Designing a minibinder against a Bacteroidota phage tail protein

This site on a Bacteroidota phage tail protein posed a mixed chemical problem. An exposed tryptophan, a phenylalanine and an isoleucine sat beside a cluster of arginines and lysines, so a binder had to contend with greasy surface, open loop backbone and positive charge within a small area.

Target sequence: MKKENLPQDESALKNVTREVCYVKNNDGKYEKGLSSGWQVKADALSEAWEEIYRKAEEAAEEVTKNTKSPIYFFMIVNLMDIPTLSGYTGFWMITIKRHFKPGVFKKLSDRKLEKYASAFKISIEELKQFNGADFNQYIKN

Starting binder sequence: DDEELIRLMKLLFEALENKDKFKDSSRIRYEYRELKREFKKVPEDNELYDNAEDLIKWAEEFFAQ

Co-folded model of the target and the binder:
């Protein structure tokens, strides 16, 4: 029996299609923050990096304002969409969306938080303690 | 067997998702009780455990407001 049928079939396609168009240009080929490996695409990658930074800044601000949880921020800076995060964690997409709410996040068990920490390649303590400050350190170069 | 668990999870999810459109408050409570009863049989190492628990908590948050 398939645990993913309900949330993935109905809501994922609209969000995935839009985010995939932007994220694929960054996820698969973007190395400007980490290295400037593609000279031919340097200008396009610079614009993509600026967009990633802007999104990370916005997500960090939402964490500071307590309108989103750290899970939302770390998904953005790891260049993931919800379907991808669902695959890494085993959570349904609707479950992940609920975990974007700060009130839900603060009640999450360490067992559930470890699934996110593993997906984001951070410690549970980094995930728990992120408050929006110093978000630059988590943007991949 | 996870078929009944999945069926009840979908029913509660649908009730919660449509709470504003169909006056589903009594339906939410019915499906919550059904899922919670089935959830008592679910071990923590079941791959659906965390998703089922989250749906149950979502319903409880709805009732607490």
């Amino acid at each position: 029996m398939k645990k993913e049928n309900l949330p993935q079939d109905e809501s994922a396609l609209k969000n995935v299609t839009r985010e995939v168009c932007y994220v694929k240009n960054n996820d698969g080929k973007y190395e400007k923050g980490l290295s400037s490996g593609w000279q031919v695409k340097a200008d396009a990658l610079s614009e993509a990096w600026e967009e990633i930074y802007r999104k990370a800044e916005e997500a960090a601000e939402e964490v500071t304002k307590n309108t989103k949880s750290p899970i939302y921020f770390f998904m953005i800076v790891n260049l993931m969409d919800i379907p991808t995060l669902s695959g890494y964690t085993g959570f349904w997409m609707i479950t992940i969306k609920r975990h974007f709410k700060p009130g839900v996040f603060k009640k999450l068990s360490d067992r559930k938080l470890e699934k996110y920490a593993s997906a984001f390649k951070i410690s549970i303590e980094e995930l728990k303690q992120f408050n929006g400050a110093d978000f630059n350190q988590y943007i991949k170069n | 067997d996870d078929e009944e668990l999945i069926r009840l999870m979908k029913l509660l999810f649908e009730a919660l998702e449509n709470k504003d459109k169909f006056k589903d408050s009594s339906r939410i409570r019915y499906e919550y009780r059904e899922l919670k009863r089935e959830f008592k049989k679910v071990p923590e190492d079941n791959e659906l455990y965390d998703n089922a628990e989250d749906l149950i908590k979502w319903a409880e948050e709805f009732f607490a407001q």

All structures and binding effects described here were computed, and only experiments could confirm them.

In the starting model, binder helix 1 placed M9 against target W92 and F13 against target I94. On binder helix 3, N51 hydrogen bonded to the target loop, W58 lay across target I94 and R98, and D50, E53, D54 and E61 formed salt bridges with the basic cluster. Each variant was built from and compared with the best design so far, called the reference. All mutations were in the binder.

1. I6L/F13E was predicted to be advantageous and became the reference. On helix 1, I6 had made no lasting contact, whereas leucine reached target W92. Glutamate at 13 lay against target I94 as phenylalanine had, and binder N51 lost its hydrogen bond to target T95. Extra cover for the tryptophan may explain the gain, although neither mutation was tested alone.

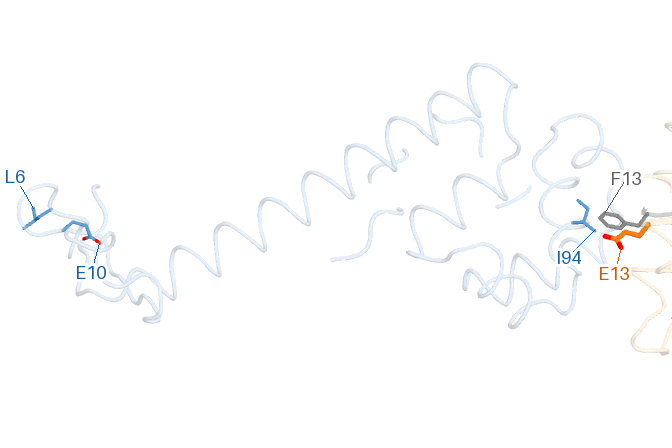
F13E is shown with target L6, E10 and I94, with the old side chain in gray, the new one in orange and target residues in blue. In every panel, a dashed line is a polar contact in that particular model; the description keeps to bonds found in a majority of the models.

2. With D50Q/L55V, predicted affinity decreased sharply, and the pair was dropped. On helix 3, D50 had formed salt bridges with target R111 and K115 and rested against target K112, while L55 had only grazed target W92. The variant could not be placed reliably, so its contacts were unknown. Removing a negative charge from this basic patch was a plausible cause.

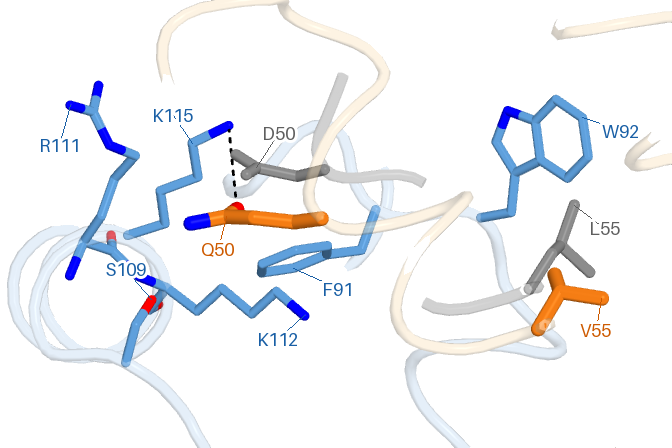
D50Q/L55V is shown with target F91, W92, R111, K112 and K115.

3. E13K/W58A made the modelled interaction much stronger, and both mutations were carried forward. Lysine at 13 kept the contact with target I94 and also reached target W92, where its long aliphatic stem could suit an aromatic ring. Alanine at 58 gave up the tryptophan's packing against target I94 and R98, retaining just a light touch on the arginine. Meanwhile, binder L55 settled onto target W92. Removing bulk may have let the helices seat better, but the credit belonged to the pair.

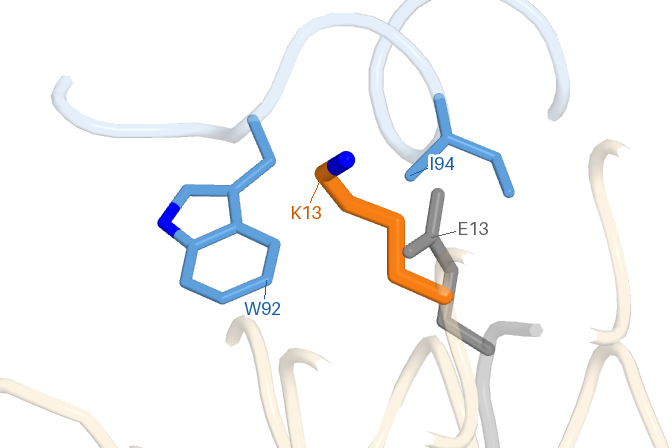
E13K is shown beside target W92 and I94.

4. K13I/K57Q was inferior by the score, so the reference stood. Isoleucine contacted target W92 and I94 just as lysine had. Glutamine at 57 removed a positive charge close to target K112 and only skimmed that residue and target R98. Binder A58 gained packing against target R98, but binder L55 lost its packing against target W92. Relieving the charge repulsion apparently did not offset the other changes.

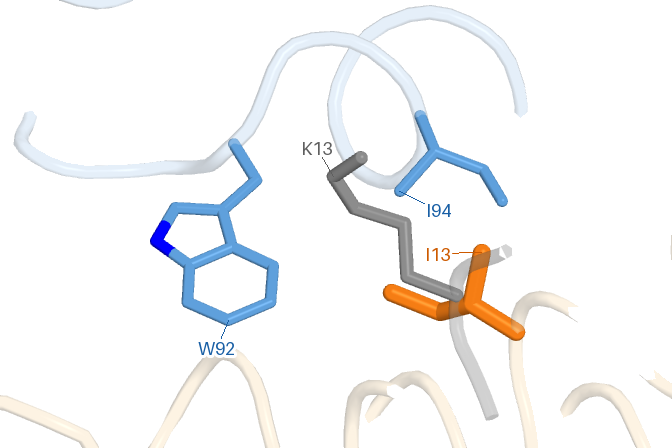
K13I is shown beside target W92 and I94.

5. E44D/E53V was predicted to be severely damaging and was discarded. In the reference, loop residue E44 had a backbone hydrogen bond with target R111, and E53 on helix 3 had a salt bridge with target K112. No dependable bound structure emerged for the variant. Valine cannot form that salt bridge, which offered one explanation, though the shorter loop side chain may also have mattered.

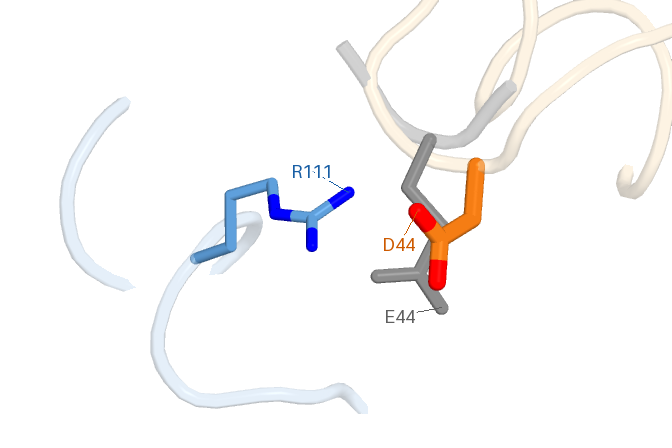
E44D is shown with target R111.

6. With K57D/F62I, predicted affinity increased, and this variant became the reference. Aspartate replaced the lysine near target K112 and made only marginal contact with target R98. Position 62 had no persistent target contact before or after, while binder A58 now rested against target R98. Exchanging positive for negative charge beside a basic surface could have helped without a salt bridge, although an indirect effect of F62I remained possible.

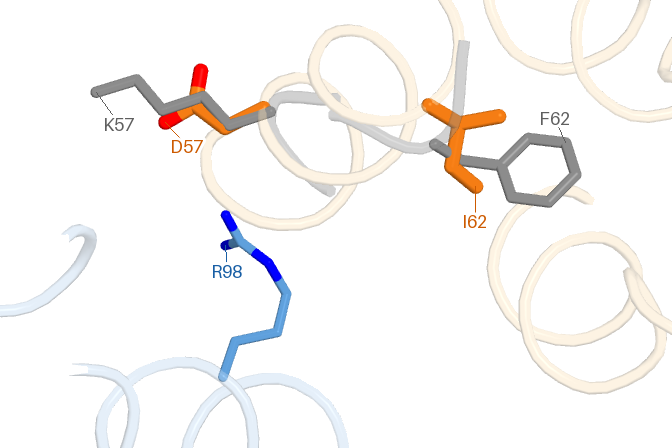
K57D/F62I is shown with target R98.

7. M9N/D54I left the modelled interaction far weaker and was not kept. M9 had lain against target W92. D54 had nestled against target T95 and R98, hydrogen bonding to the first and forming a salt bridge with the second. The new binding geometry was too uncertain to interpret. Both mutations looked chemically mismatched, putting an amide in a hydrophobic role and a hydrocarbon in a polar one.

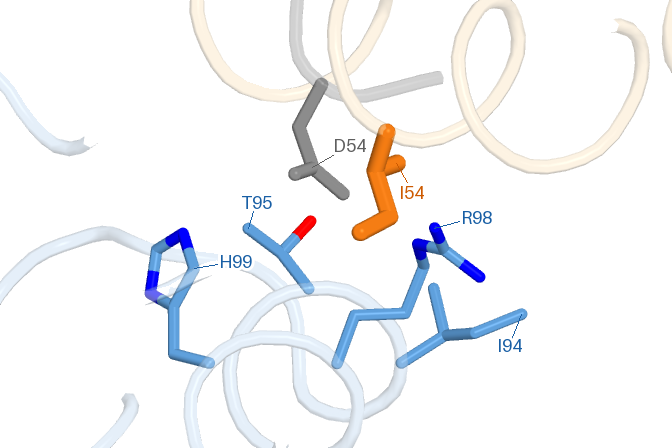
D54I is shown with target I94, T95, R98 and H99.

8. K10L/A58W decreased predicted affinity, leaving the reference unchanged. Leucine turned the glancing contact of K10 with target W92 into real packing, and the restored tryptophan covered target I94 as well as R98. However, binder L16 came away from target I94, and binder L55 from both target W92 and I94. Together with variant 3, this suggested that a large residue at 58 gains its contacts at its neighbours' expense.

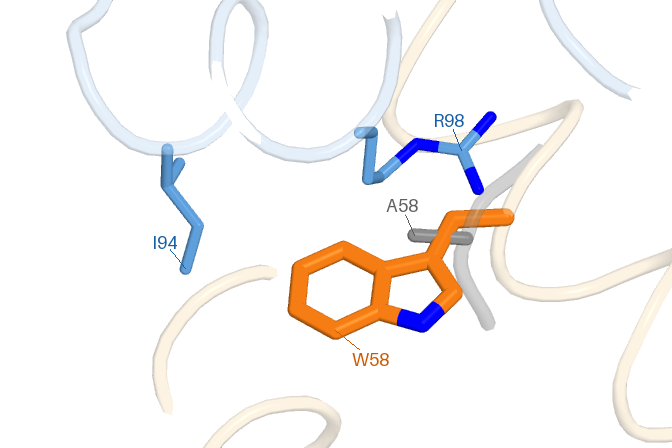
A58W is shown with target I94 and R98.

9. L6F/M9L was far inferior by the score and was set aside. Phenylalanine at 6 lost the contact that leucine had made with target W92, while leucine at 9 retained methionine's contact with that ring. Binder D54 also lost its hydrogen bond to target T95, and binder L55 its contact with target I94. Both replacements were hydrophobic, so shape seemed to matter as well as greasiness.

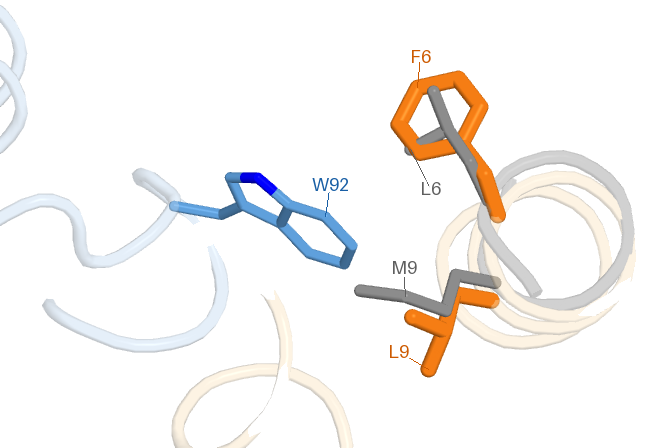
L6F/M9L is shown around target W92.

10. For L6F/N51V, the modelled interaction became much weaker, and the reference was retained. This time phenylalanine did lie against target W92. Valine at 51 preserved packing with target F91 and W92 but lacked the amide that had hydrogen bonded to the backbone of target G90 and W92, probably a costly loss. Binder K13 and L55 also left target I94, and binder D54 gained a salt bridge with target K112 while losing its packing against target R98.

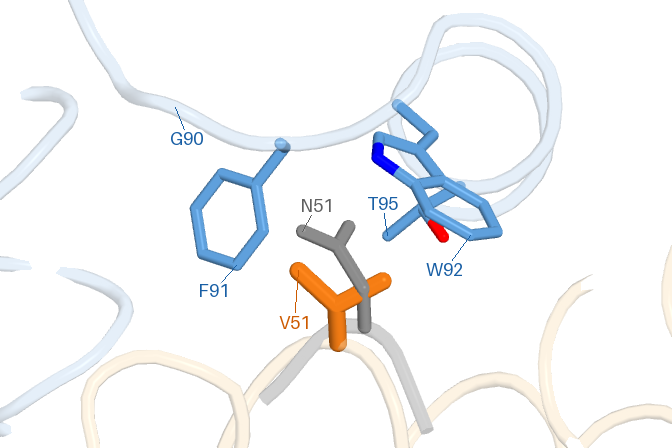
N51V is shown with target G90, F91, W92 and T95.

11. N51V/D57E was predicted to be strongly damaging and was not adopted. The longer glutamate at 57 turned a faint contact with target R98 into a salt bridge. Valine again kept the packing at 51 without the backbone hydrogen bonds, and binder L55 lost target I94. Two large declines sharing N51V pointed to the importance of the asparagine, though neither isolated it.

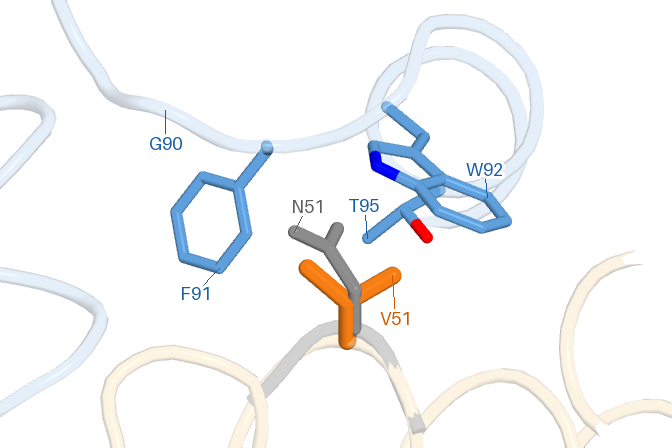
N51V is shown beside target loop residues G90, F91 and W92, along with target T95.

12. M9T/K13Y brought a large decrease in predicted affinity and was dropped. Threonine still touched target W92, and tyrosine still spanned target W92 and I94. The losses lay elsewhere: binder L16 and L55 no longer met target I94, and binder D54 stopped packing against target R98. A short branched residue and a bulky ring on helix 1 may have shifted how the whole binder sat.

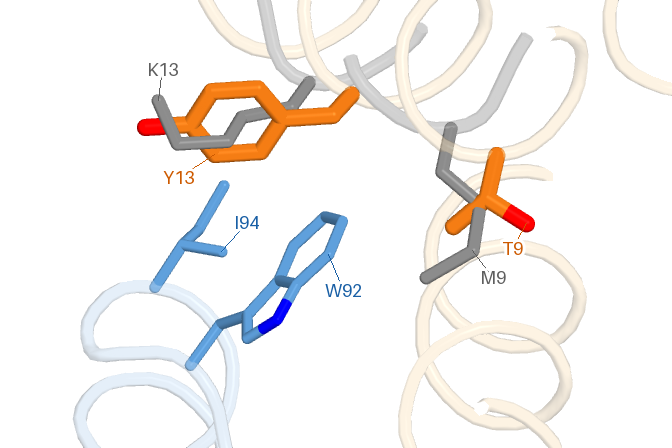
M9T/K13Y is shown with target W92 and I94.

13. D50E/D54N was markedly inferior by the score, so neither mutation was kept. Glutamate at 50 retained the salt bridges with target R111 and K115 and the contact with target F91, but leaned on target R111 instead of K112. Asparagine at 54 stayed against target T95 but lost the hydrogen bond to it and the interactions with target R98, hydrogen bonding to target K112 instead. Binder D57 gained a salt bridge with that lysine, and binder L55 lost target I94. The charge at 54 may therefore have been hard to replace.

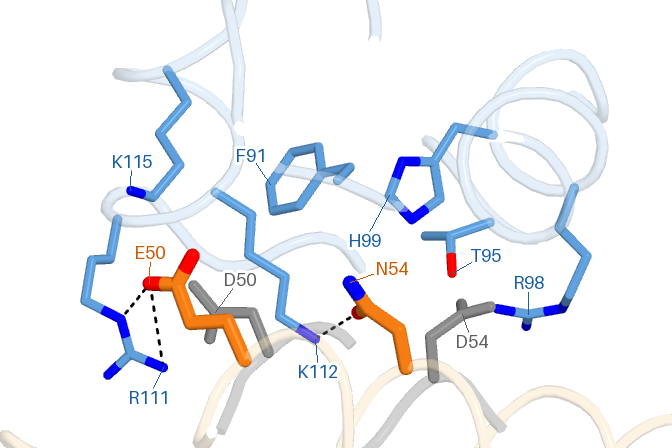
D50E/D54N is shown with target F91, T95, R98, R111, K112 and K115.

14. M9Q/E61V greatly weakened the modelled interaction and was discarded. M9 had covered part of target W92, and E61, near the end of helix 3, had formed a salt bridge with target R98. The prediction gave no trustworthy arrangement of the complex. Added polarity beside the tryptophan, loss of the acid, or both could have been responsible.

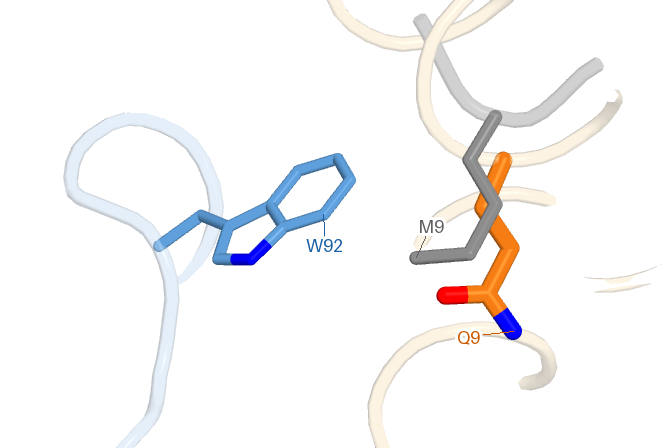
M9Q is shown beside target W92.

15. With K13Y/L16F, predicted affinity fell steeply, and the reference stayed. Tyrosine kept lysine's contacts with target W92 and I94, but phenylalanine at 16 scarcely reached target I94, where leucine had fitted closely. Binder L55 lost both target W92 and I94, and binder D54 lost its hydrogen bond to target T95. As in variant 12, aromatic bulk on this face of helix 1 seemed to disturb helix 3 contacts.

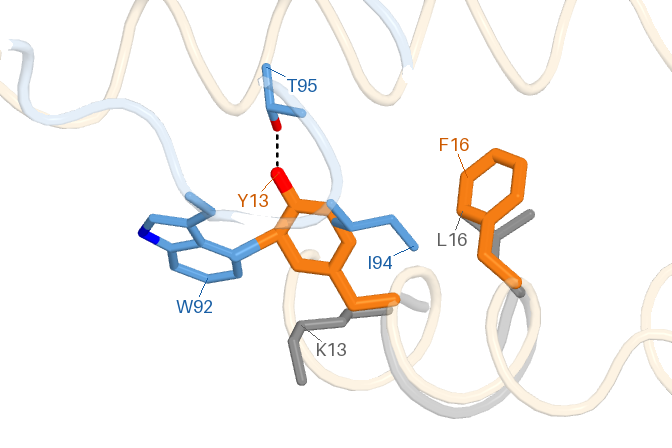
K13Y/L16F is shown with target W92, I94 and T95.

16. L55V/E61T was predicted to be highly damaging and was not carried forward. Leucine had contacted target W92 and I94, whereas the shorter valine merely brushed the tryptophan. Threonine at 61 lost the salt bridge with target R98 and found no stable substitute, and binder L16 left target I94. A new salt bridge from binder D57 to target R98 and a backbone hydrogen bond between binder E44 and target R111 apparently could not compensate.

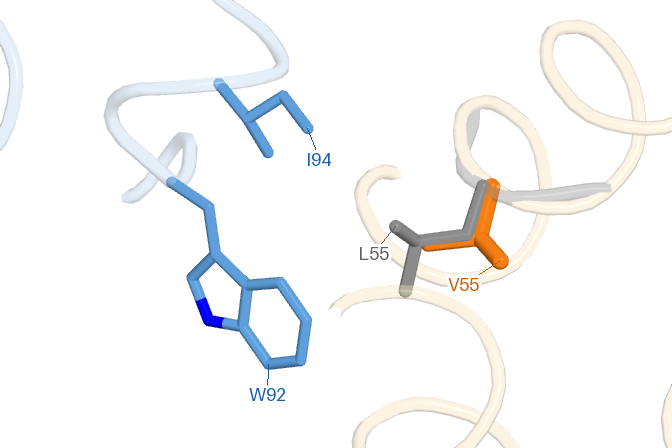
L55V is shown with target W92 and I94.

17. M9I/D54T was far inferior by the score and was not kept. The mutations replaced the methionine against target W92 and the aspartate that engaged target T95 and R98. The variant's placement was too uncertain to assign new contacts. Threonine can hydrogen bond but carries no charge, and isoleucine is less flexible than methionine, so either change might have spoiled the fit.

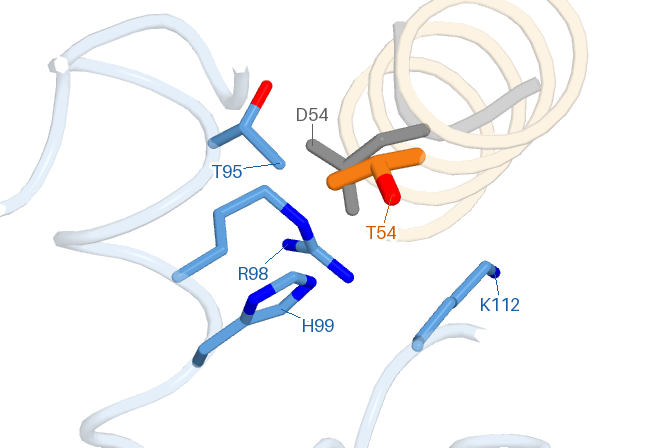
D54T is shown with target T95, R98, H99 and K112.

The best design overall was variant 6, which differed from the start by I6L/F13K/K57D/W58A/F62I. It was far superior to the starting binder by the score, and its interface was predicted with confidence.

Final binder sequence: DDEELLRLMKLLKEALENKDKFKDSSRIRYEYRELKREFKKVPEDNELYDNAEDLIDAAEEIFAQ

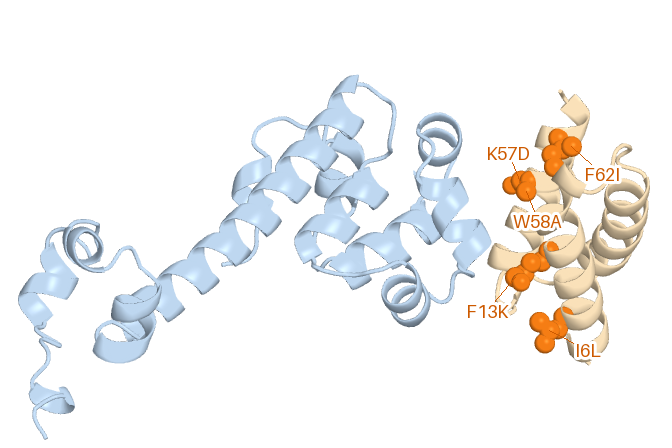
The final complex is shown with the target in pale blue, the binder in pale orange and the side chains that differ from the start as orange spheres.

Because mutations came in pairs, the preferences at individual positions are inferences. Around target W92 and I94, the predictions favored a close layer of aliphatic side chains from the binder: L6 and M9 on the tryptophan, L16 on the isoleucine, and K13 and L55 across both. At binder position 51 they favored asparagine, whose amide could hydrogen bond to the backbone of target G90 and W92.

Along the basic patch, the predictions favored well-placed acids on the binder: D50 for target R111 and K115, E53 for target K112, D54 for target T95 and R98, and E61 for target R98. Aspartate at 57 and a small alanine at 58 completed that face.

The predictions disfavored variants that neutralized those salt-bridging acids, replaced binder M9, put valine at 51 or 55, or introduced aromatic bulk at 6, 13, 16 or 58. They also argued against chasing a new contact at the cost of existing packing around target W92 and I94.